# Designing a minibinder against an Activator of Hsp90 ATPase 1 family protein

The target is an Activator of Hsp90 ATPase 1 family protein from Mycobacteriales, or possibly one domain of it.

Target sequence: MFEIERDRTAVELDMFMAASPETVWRALTEPDLMERWCARPVGLRAQVGSTFILEIPSDPPGEVSCEVVTADPARRFTHSYTDLRAARPMRWMVDFTLVPEGTGTRVLLVFSGFDIDDRQQAFARNAVERGWSRTLFPRLGAVVADLAG

Starting binder sequence: MAVTQADIDELIRRSERLGGEFRQALELVRDDLDDPQAQKLFRLLEVLNENLDDEEAADALSVVAYDYAVYHSLDDFTPESLLRWVESRR

The two are predicted to dock like this:
Amino acid sequence: MFEIERDRTAVELDMFMAASPETVWRALTEPDLMERWCARPVGLRAQVGSTFILEIPSDPPGEVSCEVVTADPARRFTHSYTDLRAARPMRWMVDFTLVPEGTGTRVLLVFSGFDIDDRQQAFARNAVERGWSRTLFPRLGAVVADLAG
Amino acid sequence: MAVTQADIDELIRRSERLGGEFRQALELVRDDLDDPQAQKLFRLLEVLNENLDDEEAADALSVVAYDYAVYHSLDDFTPESLLRWVESRR
């Protein structure tokens, strides 16, 4: 049962994708595919303890340091998220859970680690939620759809 | 002219249609009123309120918010560049 109220310390989103969990897994973990919906990952390996850098195509260019925390093929992919341009240390966590649903997959995203007692981090949390819901999550869905077609 | 507490109160009042996130942004300005970045944030928020519908303002706010909150720098923005960004998304 979905909660009526959002957890203000995290961004929680979900989307149905008409593709197998294995297909979604590819889009989340293969560098050439991730670049299509998110950013170019340098050093990405879906292996616990490995690190990678997301090169954000912005001006000036962004770099996000990530460490893989969970890598259960076709089930769950979790990594840390540290924006290296941040004025203060802010360490967040990105968690994808893949749940079979009919002939497709329900993809659950939890983006967490915001200190909402810090007014700036509460503000950042809202910005992250809007960017994911309006842009990144739909782009991931489009990449997955292309793979399945 | 430097932004005052009264300016912030007035914009909060005039921007009620934009909701709580917009108000949170104005409270961030109030927290650091002497900071040039906070002053710039206020002026950009004025532009959002005066020129954009609710959904456009929310989109623009999220972009400005991230840079202010995470990078503490709005150097990449002018009122004109922000409005052009919104137009490019239409």

All structures and outcomes here come from computed predictions, not from measurements.

## The end of helix 4 and the following loop

Problem: Can arginine in place of the starting binder's His72 be regarded as beneficial for engaging the target?

Solution: No, it is predicted to be inconsequential. This loop histidine grazes target Ala87 and Gln120, and the longer arginine rests against both, to no clear advantage. The starting design remains the current lead.

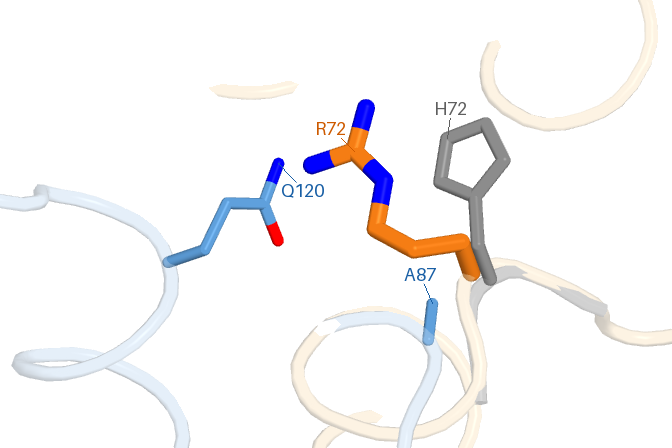
Arginine (orange) in place of binder His72 (gray), with target Ala87 and Gln120 (blue). Here and below, any dashes link polar atoms that lie close in one sampled model; the description keeps to bonds found in a majority of the models.

Problem: Does lysine in place of Ala69 reduce the binder's affinity?

Solution: Yes, predicted affinity falls sharply. This helix 4 alanine sits against target Gln120 and Ala124. A long, charged side chain may not fit there, though the variant yields no reliable pose to check.

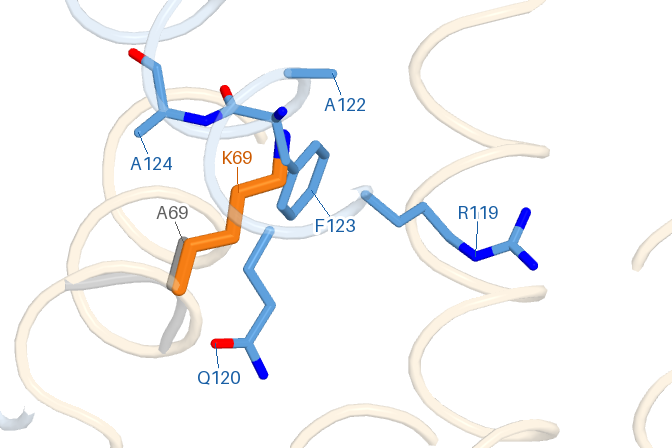
Lysine in place of Ala69, overlaid on the earlier pose near target Gln120, Phe123 and Ala124.

Problem: Does tyrosine in place of binder Val70 favour or disfavour binding?

Solution: It strongly disfavours predicted binding. Valine nestles against target Asp83, Ala86 and Met90, and its backbone hydrogen-bonds to that of target Ala87. The variant cannot be placed confidently, perhaps because the ring suits this niche poorly.

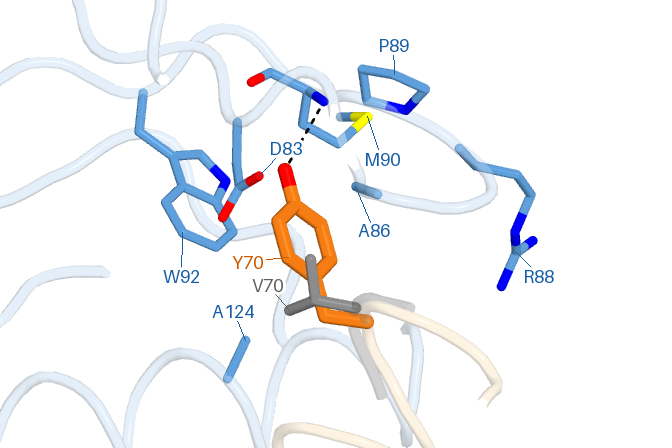
Tyrosine in place of Val70, near target Asp83, Ala86, Met90 and Trp92.

## Along helix 4, from target Arg130 to Asp83

Problem: Is aspartate in place of binder Ala58 beneficial, detrimental or neutral?

Solution: Neutral, by prediction. Either residue lies against target Arg130. That arginine gains a salt bridge to binder Glu21 and loses one to binder Asp59, possibly an even trade. The swap is not kept.

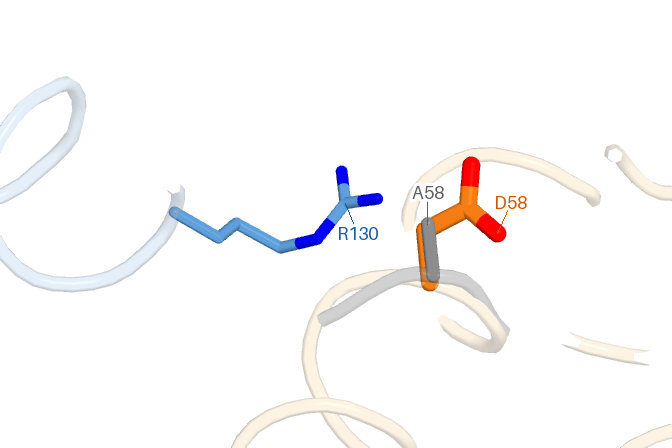
Aspartate in place of Ala58, beside target Arg130.

Problem: A colleague expects poorer binding with valine in place of binder Glu27 and glutamate in place of both Tyr71 and Asp76. Is that so?

Solution: No, predicted binding is comparable, and the current lead stands. Position 27, on helix 2, still touches target Arg119, while loop residue 76 settles against target Asp59. Binder Glu71 trades tyrosine's hydrogen bonds to target Asp83 and Arg85 for a salt bridge to the arginine, perhaps offset by repulsion from the aspartate.

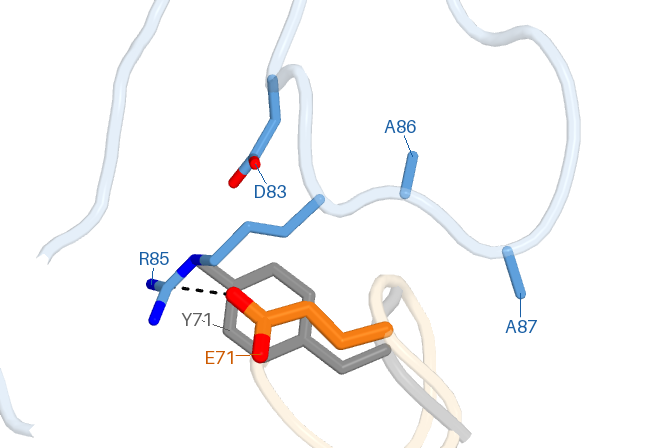
Glutamate in place of Tyr71, near target Asp83 and Arg85.

Problem: Is glycine in place of Tyr71 likely to make the binder stickier?

Solution: No, it is predicted to be less sticky. Without a side chain, this position loses its packing and hydrogen bonds with target Asp83 and Arg85. Binder His72 picks up contacts with both, but apparently cannot compensate.

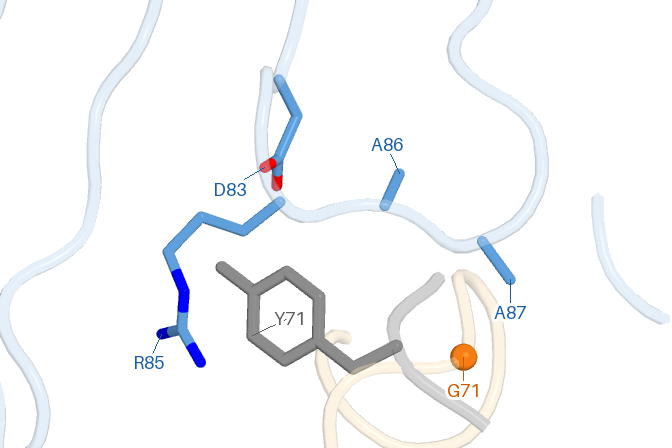
Glycine in place of Tyr71, near target Asp83, Arg85 and Ala87.

Problem: Can glutamate in place of binder Asp59 be considered beneficial?

Solution: No, it is predicted to be detrimental. Aspartate forms salt bridges with target Arg130 and Arg134, whereas glutamate only brushes Arg130. The charge is unchanged, so the extra methylene probably misplaces it.

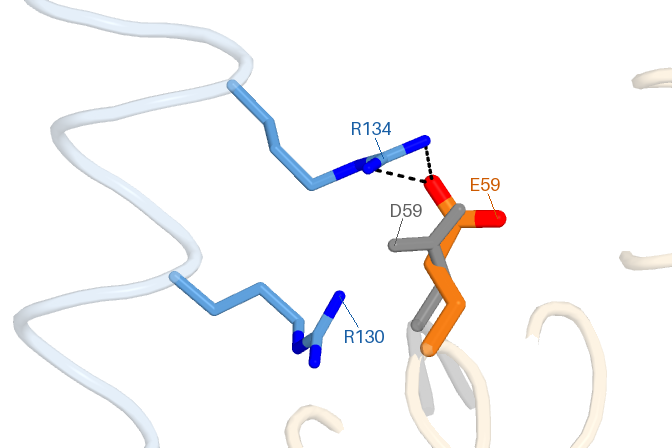
Glutamate in place of binder Asp59, near target Arg130 and Arg134.

Problem: Does the binder lose affinity with glutamate in place of Val63, phenylalanine in place of Tyr71 and glycine in place of Asp76?

Solution: Yes, computed affinity drops steeply, and no dependable pose emerges. Phenylalanine lacks tyrosine's hydroxyl for bonding to target Asp83 and Arg85. Binder Val63, on helix 4, has no stable target contact and Asp76 only a faint one, but no single swap can be blamed.

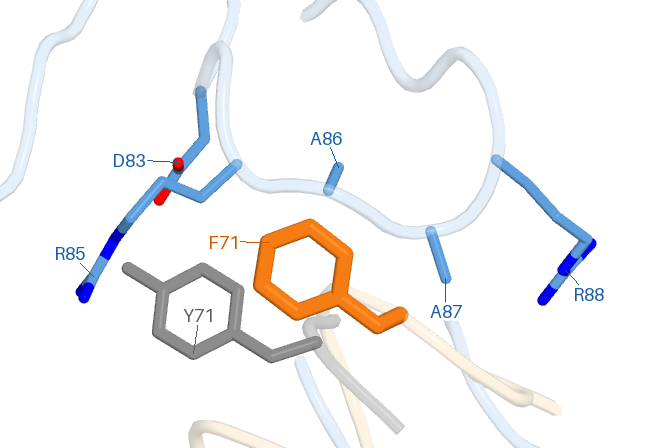
Phenylalanine in place of Tyr71, overlaid on the earlier pose near target Asp83 and Arg85.

Problem: Does glycine in place of binder Val70, with phenylalanine in place of Leu74, favour or disfavour binding?

Solution: The pair strongly disfavours modelled binding and leaves the pose uncertain. Glycine removes the side chain that meets target Asp83, Ala86 and Met90. That is a plausible cause, since loop residue 74 has no lasting target contact, but the effects cannot be separated.

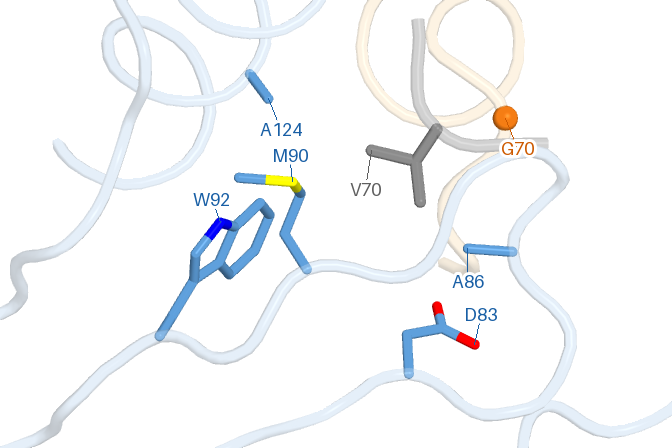
Glycine in place of Val70, near target Asp83, Ala86 and Met90.

Problem: Which label fits histidine in place of binder Tyr71: beneficial, detrimental or neutral?

Solution: Beneficial, by prediction, and this variant becomes the current lead. Histidine still lies against target Asp83 and Arg85, but hydrogen-bonds only to Asp83. The smaller polar ring may fit better, though the contacts alone do not explain the gain.

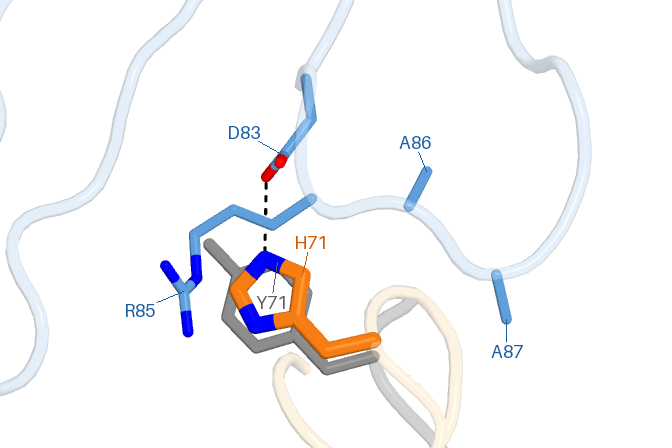
Histidine in place of Tyr71, near target Asp83 and Arg85.

## Helices 2 and 4 and the neighbouring loop

Problem: Would binding weaken, as a colleague thinks, with asparagine in place of binder Glu21, aspartate in place of Glu55 and alanine in place of Ser62?

Solution: No, predicted binding is stronger, and all three swaps join the current lead. On helix 2, Asn21 adds a hydrogen bond to target Asn126. On helix 4, Asp55 keeps the salt bridge to target Arg130 and has a backbone hydrogen bond to it, but loses the bridge to target Arg134. Binder Ala62 meets target Ala127 and Arg130 as serine does. The credit belongs to the set.

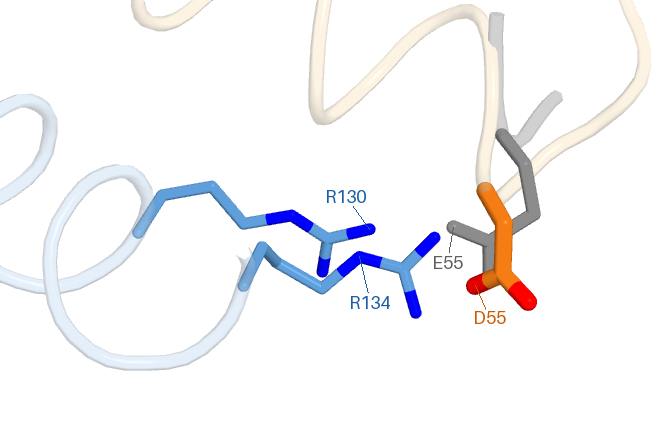
Aspartate in place of Glu55, near target Arg130 and Arg134.

Problem: Is the binder likely to be stickier with threonine in place of Asn21 and tryptophan in place of Val70?

Solution: No, it is predicted to be far less sticky. Threonine leaves target Asn126 for Phe123. Tryptophan extends valine's contacts to target Gln120 and Gln121, while binder Asp55 loses its bonds to target Arg130. The added bulk may shift helix 4 at the expense of distant contacts.

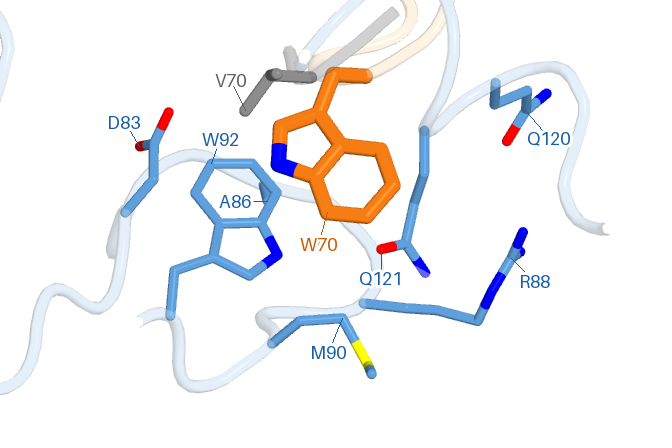
Tryptophan in place of Val70, near target Met90, Trp92, Gln120 and Gln121.

Problem: Can glycine in place of binder Asp76, on its own, be regarded as beneficial?

Solution: Yes, it is predicted to be beneficial, and it is carried forward. The loop aspartate skims target Asp59, Pro60 and Arg85, and glycine skims only the first. Binder His71 gains a hydrogen bond to target Arg85. A more flexible loop, or less negative charge near target Asp59, may be responsible.

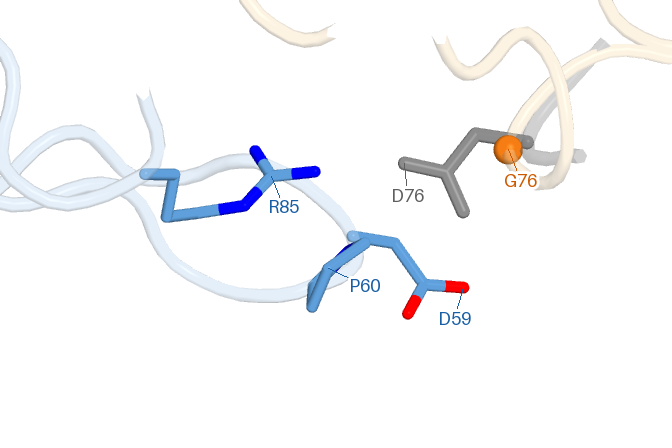
Glycine in place of Asp76, near target Asp59, Pro60 and Arg85.

Problem: Does proline in place of Ala69 reduce the binder's affinity?

Solution: Yes, predicted affinity decreases greatly. Proline keeps the contacts with target Gln120, Phe123 and Ala124, but binder Asp59 and Ala62 lose their packing against target Arg134 and Ala127, respectively. Lacking a backbone amide hydrogen, proline probably distorts helix 4.

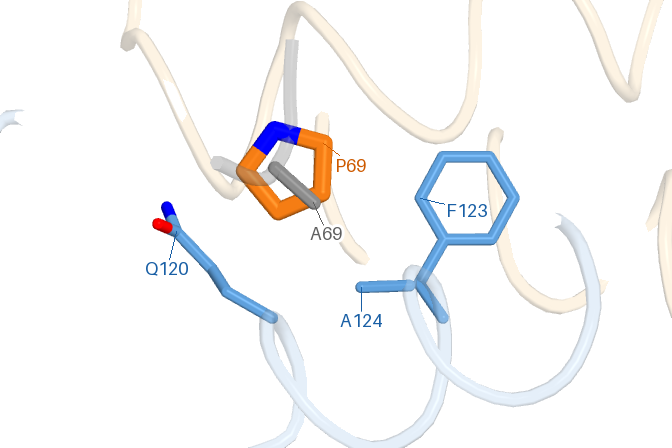
Proline in place of Ala69, near target Gln120, Phe123 and Ala124.

Problem: Is binding favoured or disfavoured by asparagine in place of binder Asp31, tyrosine in place of Leu61 and leucine in place of Val70?

Solution: It is heavily disfavoured in the prediction, with no trustworthy pose. The swaps remove helix 2's charged partner for target Arg119, enlarge a helix 4 residue facing target Phe123 and reshape the contact with target Ala86 and Trp92. Any of these could contribute.

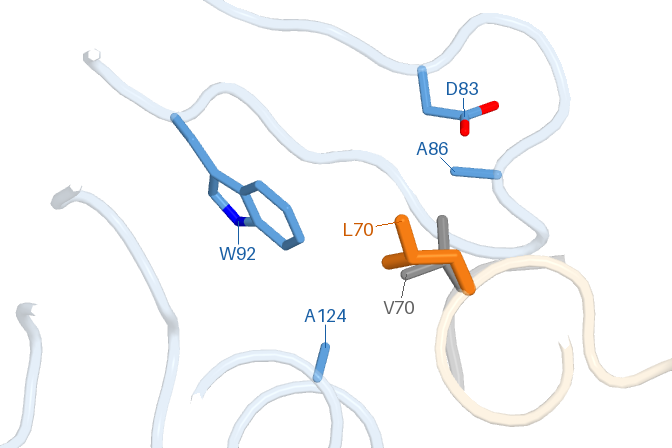
Leucine in place of Val70, near target Asp83, Ala86 and Trp92.

Problem: Is leucine in place of binder Ala58, with glycine in place of Ala65, beneficial, detrimental or neutral?

Solution: Beneficial, as modelled, so both helix 4 swaps enter the current lead. Leucine keeps the contact with target Arg130 and may cover more of its aliphatic stem, while glycine nearly loses touch with target Phe123. Binder Asp55 gains a salt bridge to target Arg134, suggesting that the helix resettles. Neither swap is tested alone.

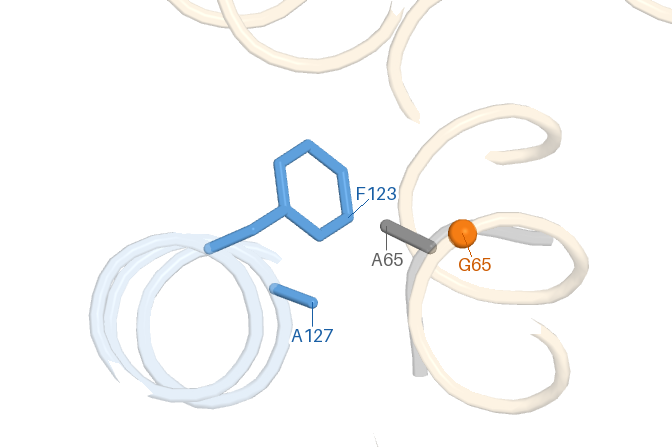
Glycine in place of Ala65, near target Phe123 and Ala127.

Problem: A colleague suspects weaker binding with tyrosine in place of binder Leu28 and serine in place of Ala69. Do the predictions agree?

Solution: Yes, predicted binding is weaker. On helix 2, tyrosine keeps leucine's contacts with target Arg119 and Phe123 but loses Gln120. Serine adds contacts with target Phe123 and Ala124, and binder Val70 exchanges target Met90 for Trp92. These mixed changes give no clear explanation.

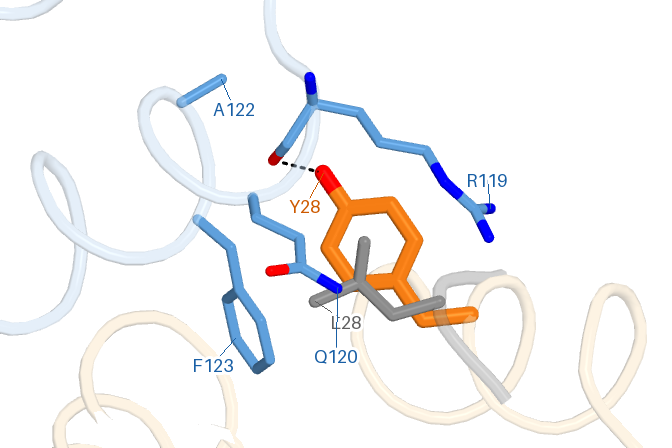
Tyrosine in place of Leu28, near target Arg119, Gln120 and Phe123.

Problem: Is the binder likely to be stickier with glutamine in place of both Asn21 and Asp55, and asparagine in place of Ala62?

Solution: No, it is expected to be much less sticky, and its pose is unresolved. Binder Asn21 has little contact to lose, but neutral Gln55 cannot form aspartate's salt bridges with target Arg130 and Arg134. Binder Asn62 may also crowd target Ala127.

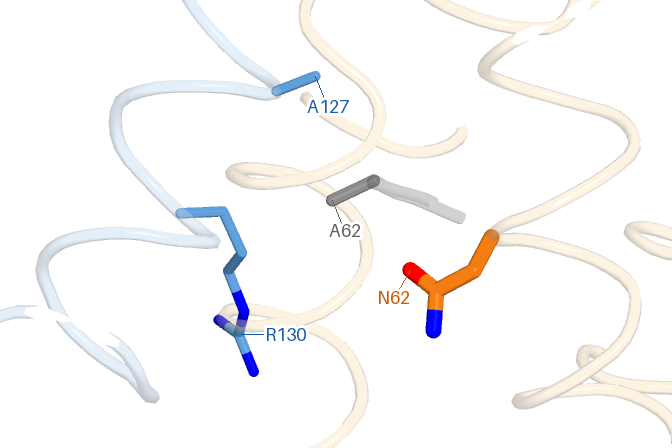
Asparagine in place of Ala62, overlaid on the earlier pose near target Ala127 and Arg130.

Problem: Can leucine in place of both binder Asp55 and Val70, with asparagine in place of His71, be regarded as beneficial?

Solution: No, the combination is predicted to be highly detrimental. Position 55 loses its salt bridges to target Arg130 and Arg134, and positions 70 and 71 both lose target Asp83. New contacts, including a salt bridge from binder Asp67 to target Arg85, apparently fall short of replacing them.

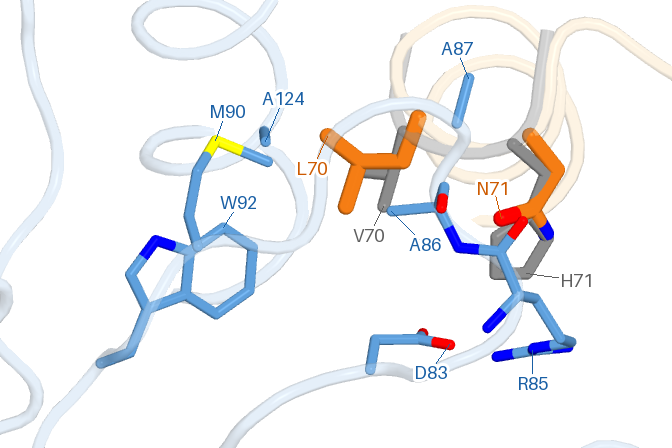
Leucine in place of Val70 and asparagine in place of His71, near target Asp83, Arg85 and Ala86.

## The whole interface

The best design carries Asn21, Asp55, Leu58, Ala62, Gly65, His71 and Gly76, and its predicted binding is far better than that of the starting design.

Final binder sequence: MAVTQADIDELIRRSERLGGNFRQALELVRDDLDDPQAQKLFRLLEVLNENLDDDEALDALAVVGYDYAVHHSLDGFTPESLLRWVESRR

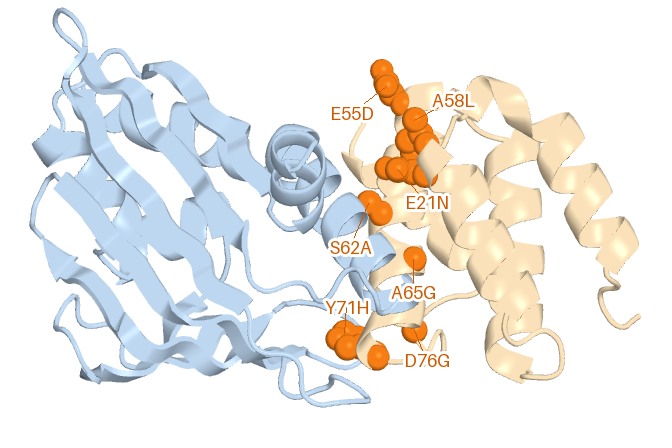
The final complex, with the target pale blue, the binder pale orange and side chains that differ from the start as orange spheres.

The predictions favour short acidic side chains at binder positions 55 and 59, facing target Arg130 and Arg134. Even lengthening Asp59 to glutamate is costly. Binder Ala25, Leu28 and Leu61 give target Phe123 a nonpolar surface, binder Asp31 pairs with target Arg119, and binder Tyr66 lies against target Trp92 and Val128 while hydrogen-bonding to Asp83.

At the end of helix 4, they favour alanine at 69, valine at 70 and a polar side chain at 71 that engages target Asp83 and Arg85, with histidine the best tried. Glycine at loop position 76 helps alongside His71. Binder Asn21, Asp55, Leu58, Ala62 and Gly65 are supported only as parts of combinations.

The predictions argue against lysine or proline at 69, glycine at 71 and, less certainly, removing the charge at 55. Every variant that replaces Val70 fares far worse, even when the new residue touches more of the target, although only tyrosine is tested alone.